Biochemist: The target is the UPF0235 protein GXY02_03690 from an Actinomycetota bacterium: MTQTRDGGLSLAVWVTPGAQRSALAGVVDGRLRVRLAAPPVEGRANAELVRFVAQELRVTPRAVSLSAGGRSRRKLLHVAGVTLDDARRRLGL

The starting nanobody is: QVQLQESGGGLVQAGGSLRLSCAASGRTISDYVMGWYRQAPGKERELVATITPSGSTIYADSVRGRFTIARDNAKNTVYLQMNSLNPEDTAVYYCNARDYPLPGGRGSDYWGQGTQVTVSS

Here is the predicted structure of the unmutated complex.
């Protein structure tokens, strides 16, 4: 994950839908692995991803947006109002 | 502020198991990211495992599948179950608590004093 020019955070994730509960599943090749408690349906999985990431980073859902990968397991998120250091601390990294 | 006390270390034969405990006082740990770190002689302290308030866990590759971190918020305690121990796991193990303030604030790290784990061949 990297700091963006506007002071936000760019977060690369790999998502696995269909889990019993949403959870972080580690980092592989600089990409955060996320299991989602949502069916593998684009709109529902993306909505749960935004909700879960906002919860873990303690920001409002409006601060989290999908910037790339809407139909892909590989997704890129933008998160406003979180520094890189704060994000790492909150995610246990 | 939170204070952390590790226990459960000791000498164990290779292949054995050990359970470390980290009792917290001063604050409840339910909103903290809790973790175990270790430092072998001549090496830098390294992450072993972390657990978030939501229960998400992250493990170092060297311990994945052998160690399990768990939290018990009712007892204000975090555990590290260590199975299939080998001599390379020999280190001082430290408990860590990370708060995370609101955006713009500074978070703090809190550390225990450490507990020695020694794995003999």
């Amino acid at each position: 994950m990297t700091q963006t020019r506007d002071g936000g955070l760019s977060l690369a994730v790999w998502v696995t839908p269909g889990a019993q509960r949403s959870a972080l599943a580690g980092v592989v090749d600089g990409r955060l692995r996320v299991r989602l408690a949502a069916p593998p349906v684009e709109g529902r999985a993306n909505a749960e991803l935004v909700r879960f990431v906002a919860q873990e980073l303690r920001v409002t859902p409006r601060a989290v947006s999908l910037s790339a990968g809407g139909r892909s397991r590989r997704k890129l998120l933008h998160v406003a109002g979180v520094t890189l250091d704060d994000a790492r601390r909150r995610l246990g990294l | 502020q939170v204070q952390l006390q590790e226990s459960g270390g000791g000498l164990v034969q290779a292949g054995g198991s050990l359970r470390l405990s980290c009792a917290a006082s001063g604050r409840t740990i339910s909103d903290y990211v809790m973790g175990w770190y270790r430092q072998a002689p001549g090496k830098e302290r390294e992450l072993v495992a972390t657990i978030t308030p939501s229960g998400s866990t992250i493990y170092a590759d060297s311990v994945r599948g052998r160690f399990t971190i768990a939290r018990d918020n009712a007892k204000n305690t975090v555990y590290l179950q260590m199975n299939s121990l080998n001599p390379e796991d020999t280190a001082v193990y430290y408990c860590n608590a990370r708060d995370y303030p609101l955006p713009g604030g500074r978070g703090s790290d809190y550390w225990g004093q450490g507990t020695q784990v020694t794995v003999s061949s």

Where do they meet?

Structural biologist: Mainly at the target's C-terminal end, where a helix bearing R89 and R90 runs into G92 and L93. Target R21, L24, G26, E56 and R58 complete the site. Numbering is sequential along each chain, with no antibody scheme. Every structure and binding effect here is computed, not measured.

Biochemist: Binder V33, in CDR1, packs against target R90. Is V33->A tolerated without loss of affinity?

Structural biologist: No, predicted affinity falls sharply, and no reliable binding mode emerges. Alanine is probably too short to support the arginine's aliphatic stem.

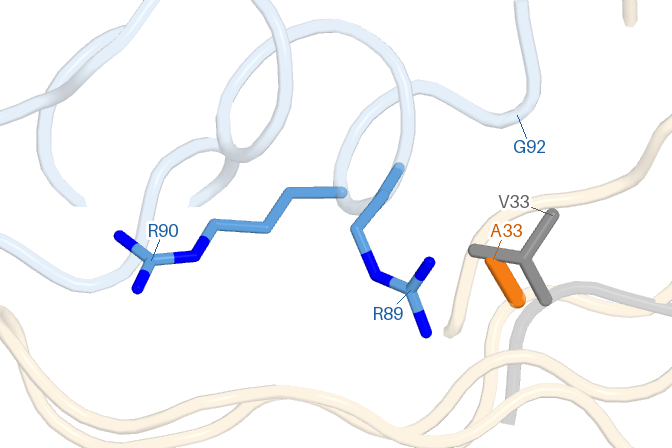
V33->A near target R89, R90 and G92, with the old side chain gray, the new one orange and target residues blue. These views use one predicted model apiece and draw its polar contacts as dashes; a bond that most other predictions lack is treated as absent in the text.

Biochemist: Binder T50, in CDR2, rests against target G92 and hydrogen-bonds to its backbone. Would you expect T50->S to destabilise the complex?

Structural biologist: Yes, it is predicted to be less stable, with an uncertain pose. Serine keeps the hydroxyl, so threonine's methyl may supply packing or orient that bond.

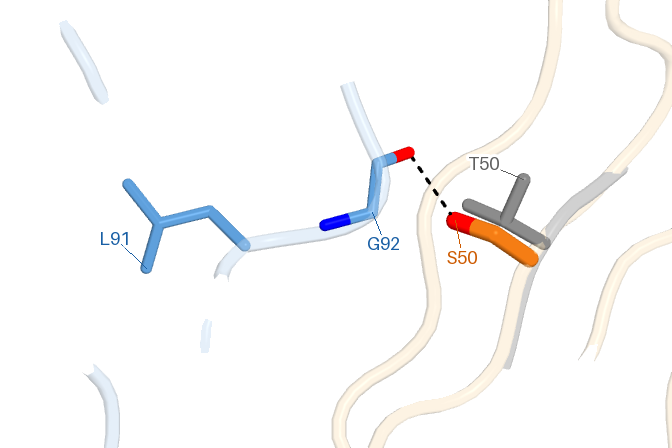
T50->S near target L91 and G92.

Biochemist: Binder D99, in CDR3, only grazes target R89. Does D99->W represent an improvement in binding?

Structural biologist: No, a large predicted regression, without a convincing placement. So slight a contact hardly explains that; the bulky indole might distort the loop.

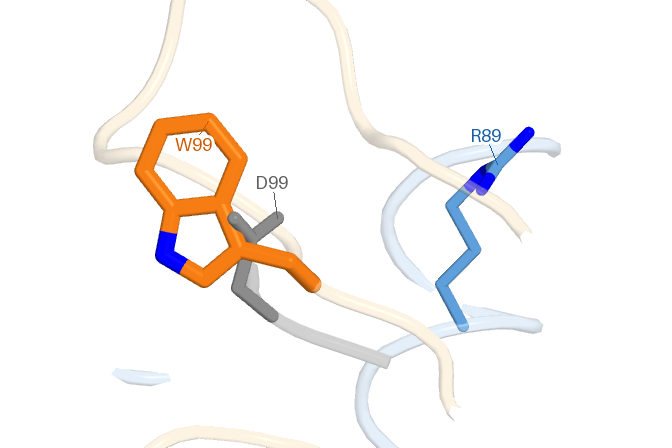
D99->W near target R89.

Biochemist: Next along CDR3, Y100 lies against target R58 and R90. Is the binder improved by Y100->F?

Structural biologist: It appears so in the predictions, and this becomes the reference. The ring now reaches R89 too, and the backbones of binder G105 and R106 bond to target R90 and R89, respectively. Binder V33 loses its packing, and R98 and S108 each lose a hydrogen bond. Shedding the hydroxyl may let the ring settle better among the arginines.

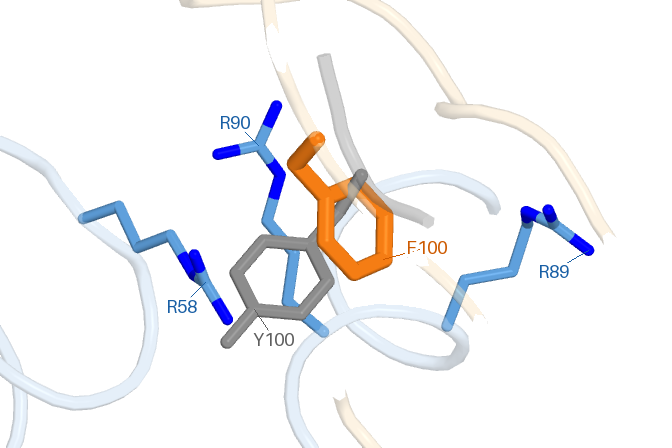
Y100->F with target R58, R89 and R90.

Biochemist: Besides that backbone bond, CDR3's R106 forms a salt bridge with target D85, though its charge sits near R89's. Does R106->S bind more tightly than the reference?

Structural biologist: No, less tightly, as modelled. Serine makes no lasting contact, although binder S54 gains a backbone bond to target R21. Arginine's contacts seemingly outweigh the repulsion in this loop arrangement.

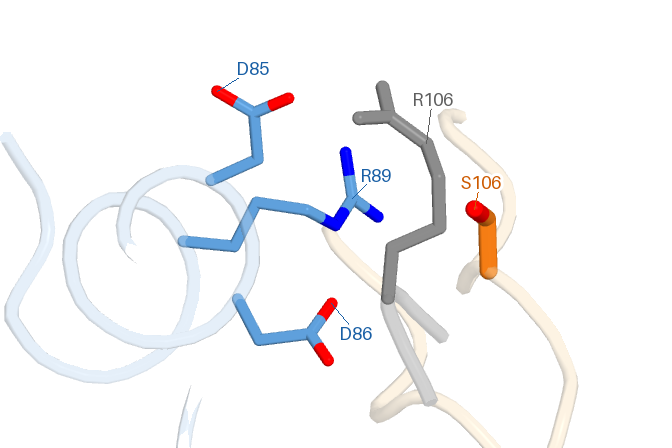
R106->S near target D85, D86 and R89.

Biochemist: And is reversing that charge, R106->D, tolerated?

Structural biologist: No, much of the predicted affinity is lost, and the docking is unreliable. Aspartate could suit target R89, but is probably repelled by D85 and D86.

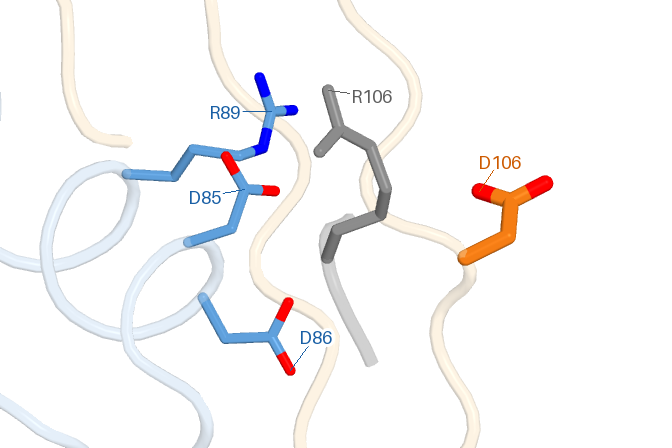
R106->D overlaid on the reference pose, near target D85, D86 and R89.

Biochemist: Binder P103, also in CDR3, just brushes target R90. Would P103->V destabilise the complex?

Structural biologist: Yes, the prediction is a less stable complex. Valine finds no consistent partner, though binder V33 regains R90. Proline's value may lie in shaping the loop.

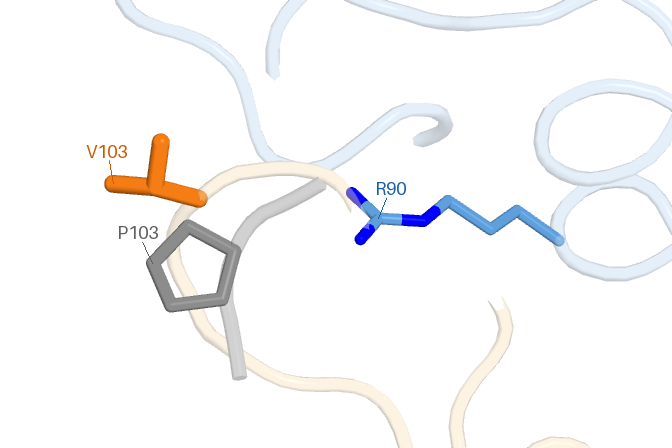
P103->V near target R90.

Biochemist: Back to binder T50, bonded to and nestled against target G92. Is T50->K an improvement?

Structural biologist: No, a large computed regression, with no dependable pose. Lysine is probably too long for such a close backbone contact, and adds positive charge facing an arginine-rich site.

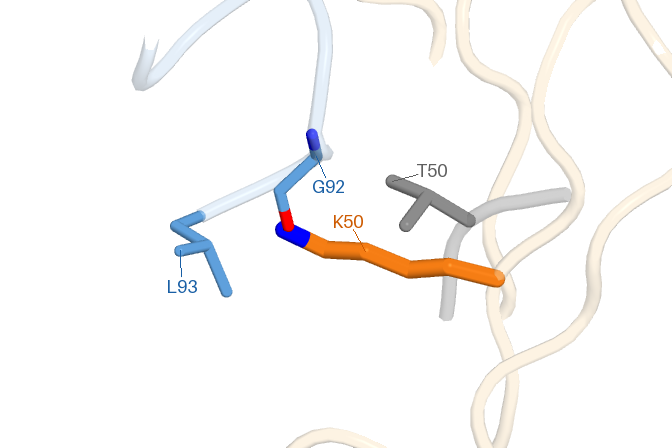
T50->K near target G92 and L93.

Biochemist: Binder R98, in CDR3, packs against target R89 despite their like charges. Is the binder improved by R98->E?

Structural biologist: It appears not; predicted binding is far worse and the pose is unresolved. Arginine's reach and hydrogen-bond donors may matter more than charge matching. In the starting design it bonds to target L93's backbone.

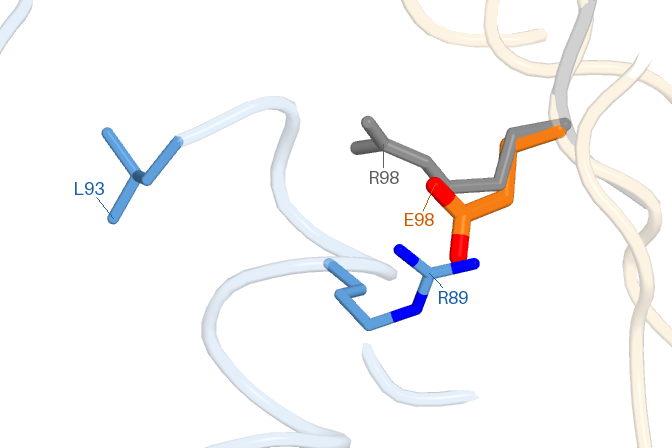
R98->E overlaid on the reference pose, near target R89 and L93.

Biochemist: Binder F100 contacts target R58, R89 and R90. Does F100->G bind more tightly than the reference?

Structural biologist: No, it is expected to bind less tightly. Glycine offers only a backbone bond to R58, and binder G105 and R106 lose theirs. Binder V33 regains R90, while D99 and R106 form salt bridges with target R89 and D86, respectively. Apparently these cannot replace the ring.

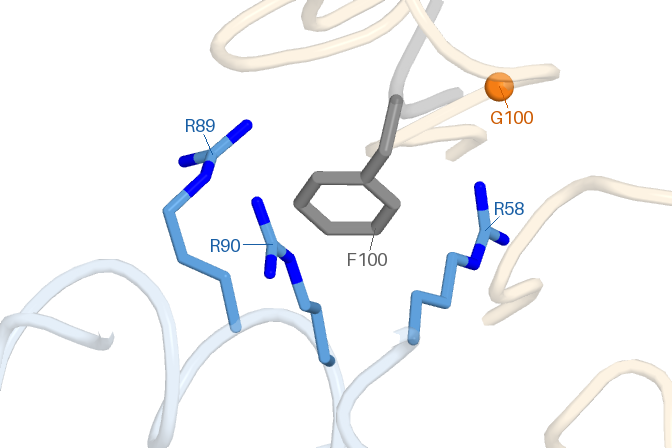
F100->G with target R58, R89 and R90.

Biochemist: Binder D109, late in CDR3, forms a salt bridge with target R89. Does affinity survive D109->Y?

Structural biologist: No, predicted affinity drops. Tyrosine packs on R89, and binder R98 gains contacts with target R88, G92 and L93, but F100 loses R89 and G105 loses R90. Charge pairing seems more useful here than a ring.

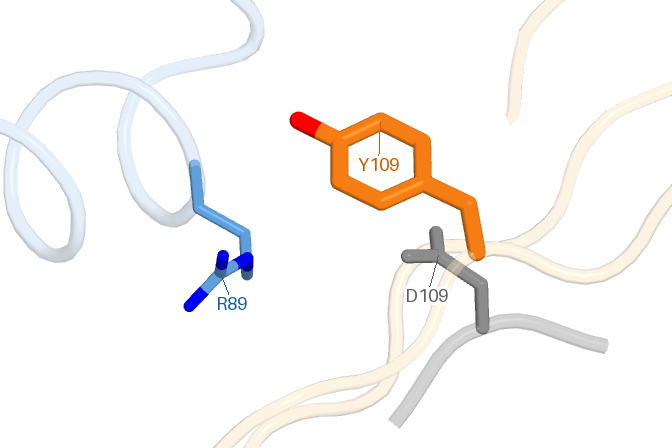
D109->Y beside target R89.

Biochemist: Binder S54, in CDR2, hydrogen-bonds to target E56. Would you expect S54->R to destabilise the complex?

Structural biologist: Yes, the modelled complex is weaker. Arginine bonds to and lies against target Q55 instead of pairing with E56, and binder R106 loses its bond to R89. The long side chain probably overshoots a partner that serine reaches neatly.

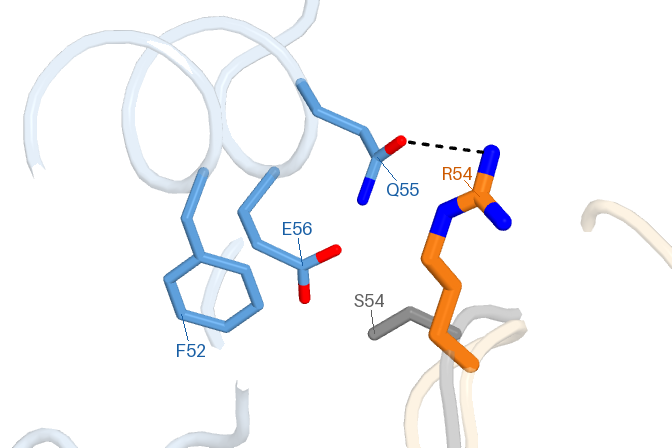
S54->R with target F52, Q55 and E56.

Biochemist: Binder D99 has no persistent target contact in the reference. Does D99->P represent an improvement?

Structural biologist: Yes, a predicted improvement, making this the new reference. Proline only skims target R89, but binder V33 regains R90, and R98 packs on G92 and bonds to L93's backbone. Meanwhile F100 loses R89, and G105 and R106 lose their backbone bonds. Proline may hold CDR3 in a favorable shape.

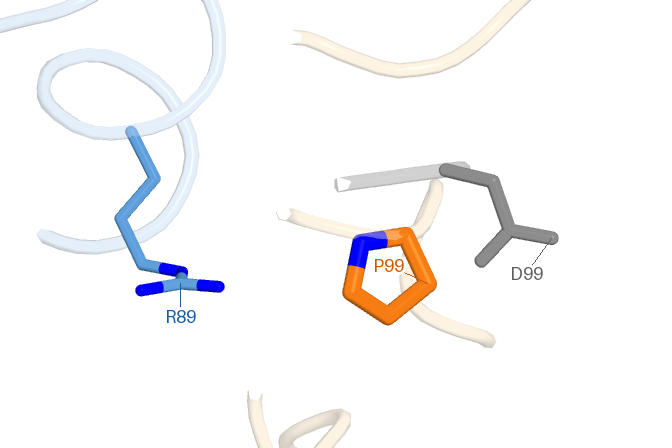
D99->P near target R89.

Biochemist: With binder V33 against target R90 again, is the design improved by V33->E?

Structural biologist: It appears not; computed binding worsens greatly, with no credible pose. Despite the nearby arginine, burying a carboxylate in this spot is probably costly.

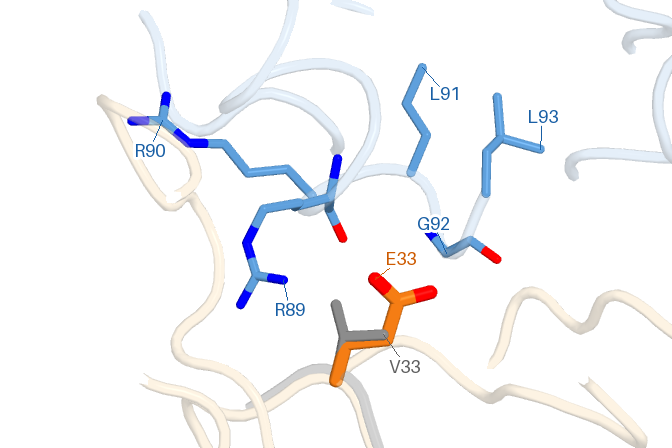
V33->E overlaid on the reference pose, near target R89, R90, L91, G92 and L93.

Biochemist: Does V33->I, offering R90 a larger hydrophobic group, bind more tightly than the reference?

Structural biologist: No, far less tightly by prediction, and the placement is again uncertain. With alanine and glutamate also faring badly, this suggests a space closely fitted to valine.

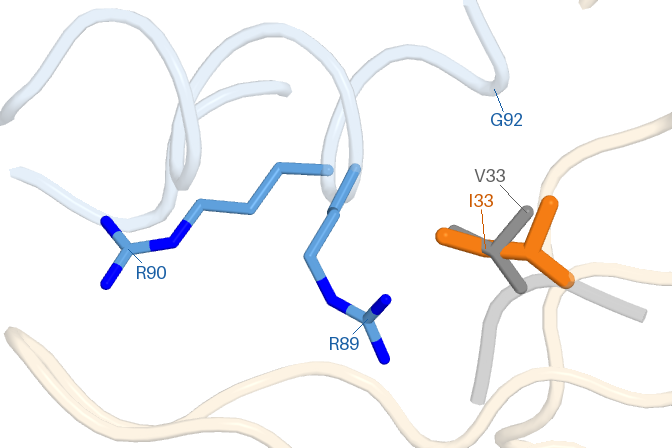
V33->I near target R89, R90 and G92.

Biochemist: Binder T57, in CDR2, makes only marginal contact with target L24. Is T57->A tolerated without loss of affinity?

Structural biologist: Yes, and predicted affinity even improves, so it is carried forward. Alanine's contact is equally marginal, and binder R106 loses its salt bridge to D85. The contacts do not explain the gain.

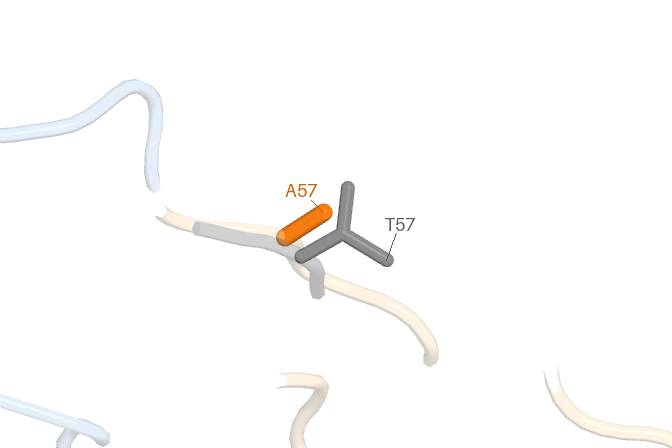
T57->A, with no target residue close enough to be drawn.

Biochemist: Which design comes out best overall?

Structural biologist: The one with T57->A + D99->P + Y100->F, predicted to bind far better than the start, with a confidently modelled interface: QVQLQESGGGLVQAGGSLRLSCAASGRTISDYVMGWYRQAPGKERELVATITPSGSAIYADSVRGRFTIARDNAKNTVYLQMNSLNPEDTAVYYCNARPFPLPGGRGSDYWGQGTQVTVSS

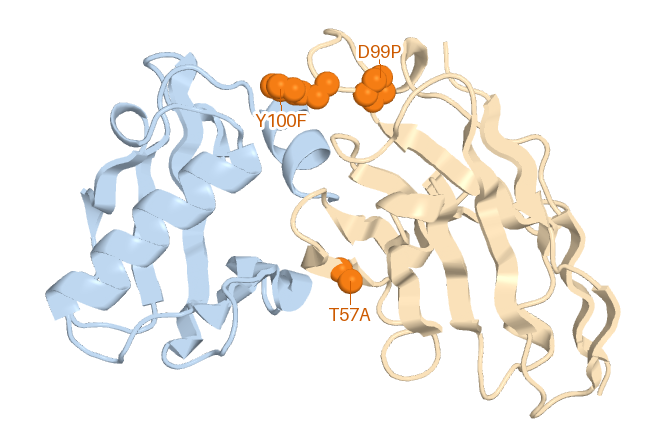
The final complex, target pale blue and binder pale orange, with side chains that differ from the start as orange spheres.

Biochemist: What does this target want from a binder?

Structural biologist: The predictions favor a close fit around its C-terminal end. On the binder, that means valine at 33 against R90, threonine at 50 against G92, arginine at 98 reaching R89, G92 and L93, phenylalanine at 100 against R58 and R90, and aspartate at 109 paired with R89. A small hydrogen-bonding residue at 54 suits target E56. Binder D31, T52, S56 and I58 also make contacts, but alternatives are untested.

Away from the main contacts, they favor prolines at binder 99 and 103, alanine at 57, and arginine over serine or aspartate at 106. They disfavor resizing 33 or 50, tryptophan at 99, removing the ring at 100, and adding acids at 33, 98 or 106 simply because the target is rich in arginine.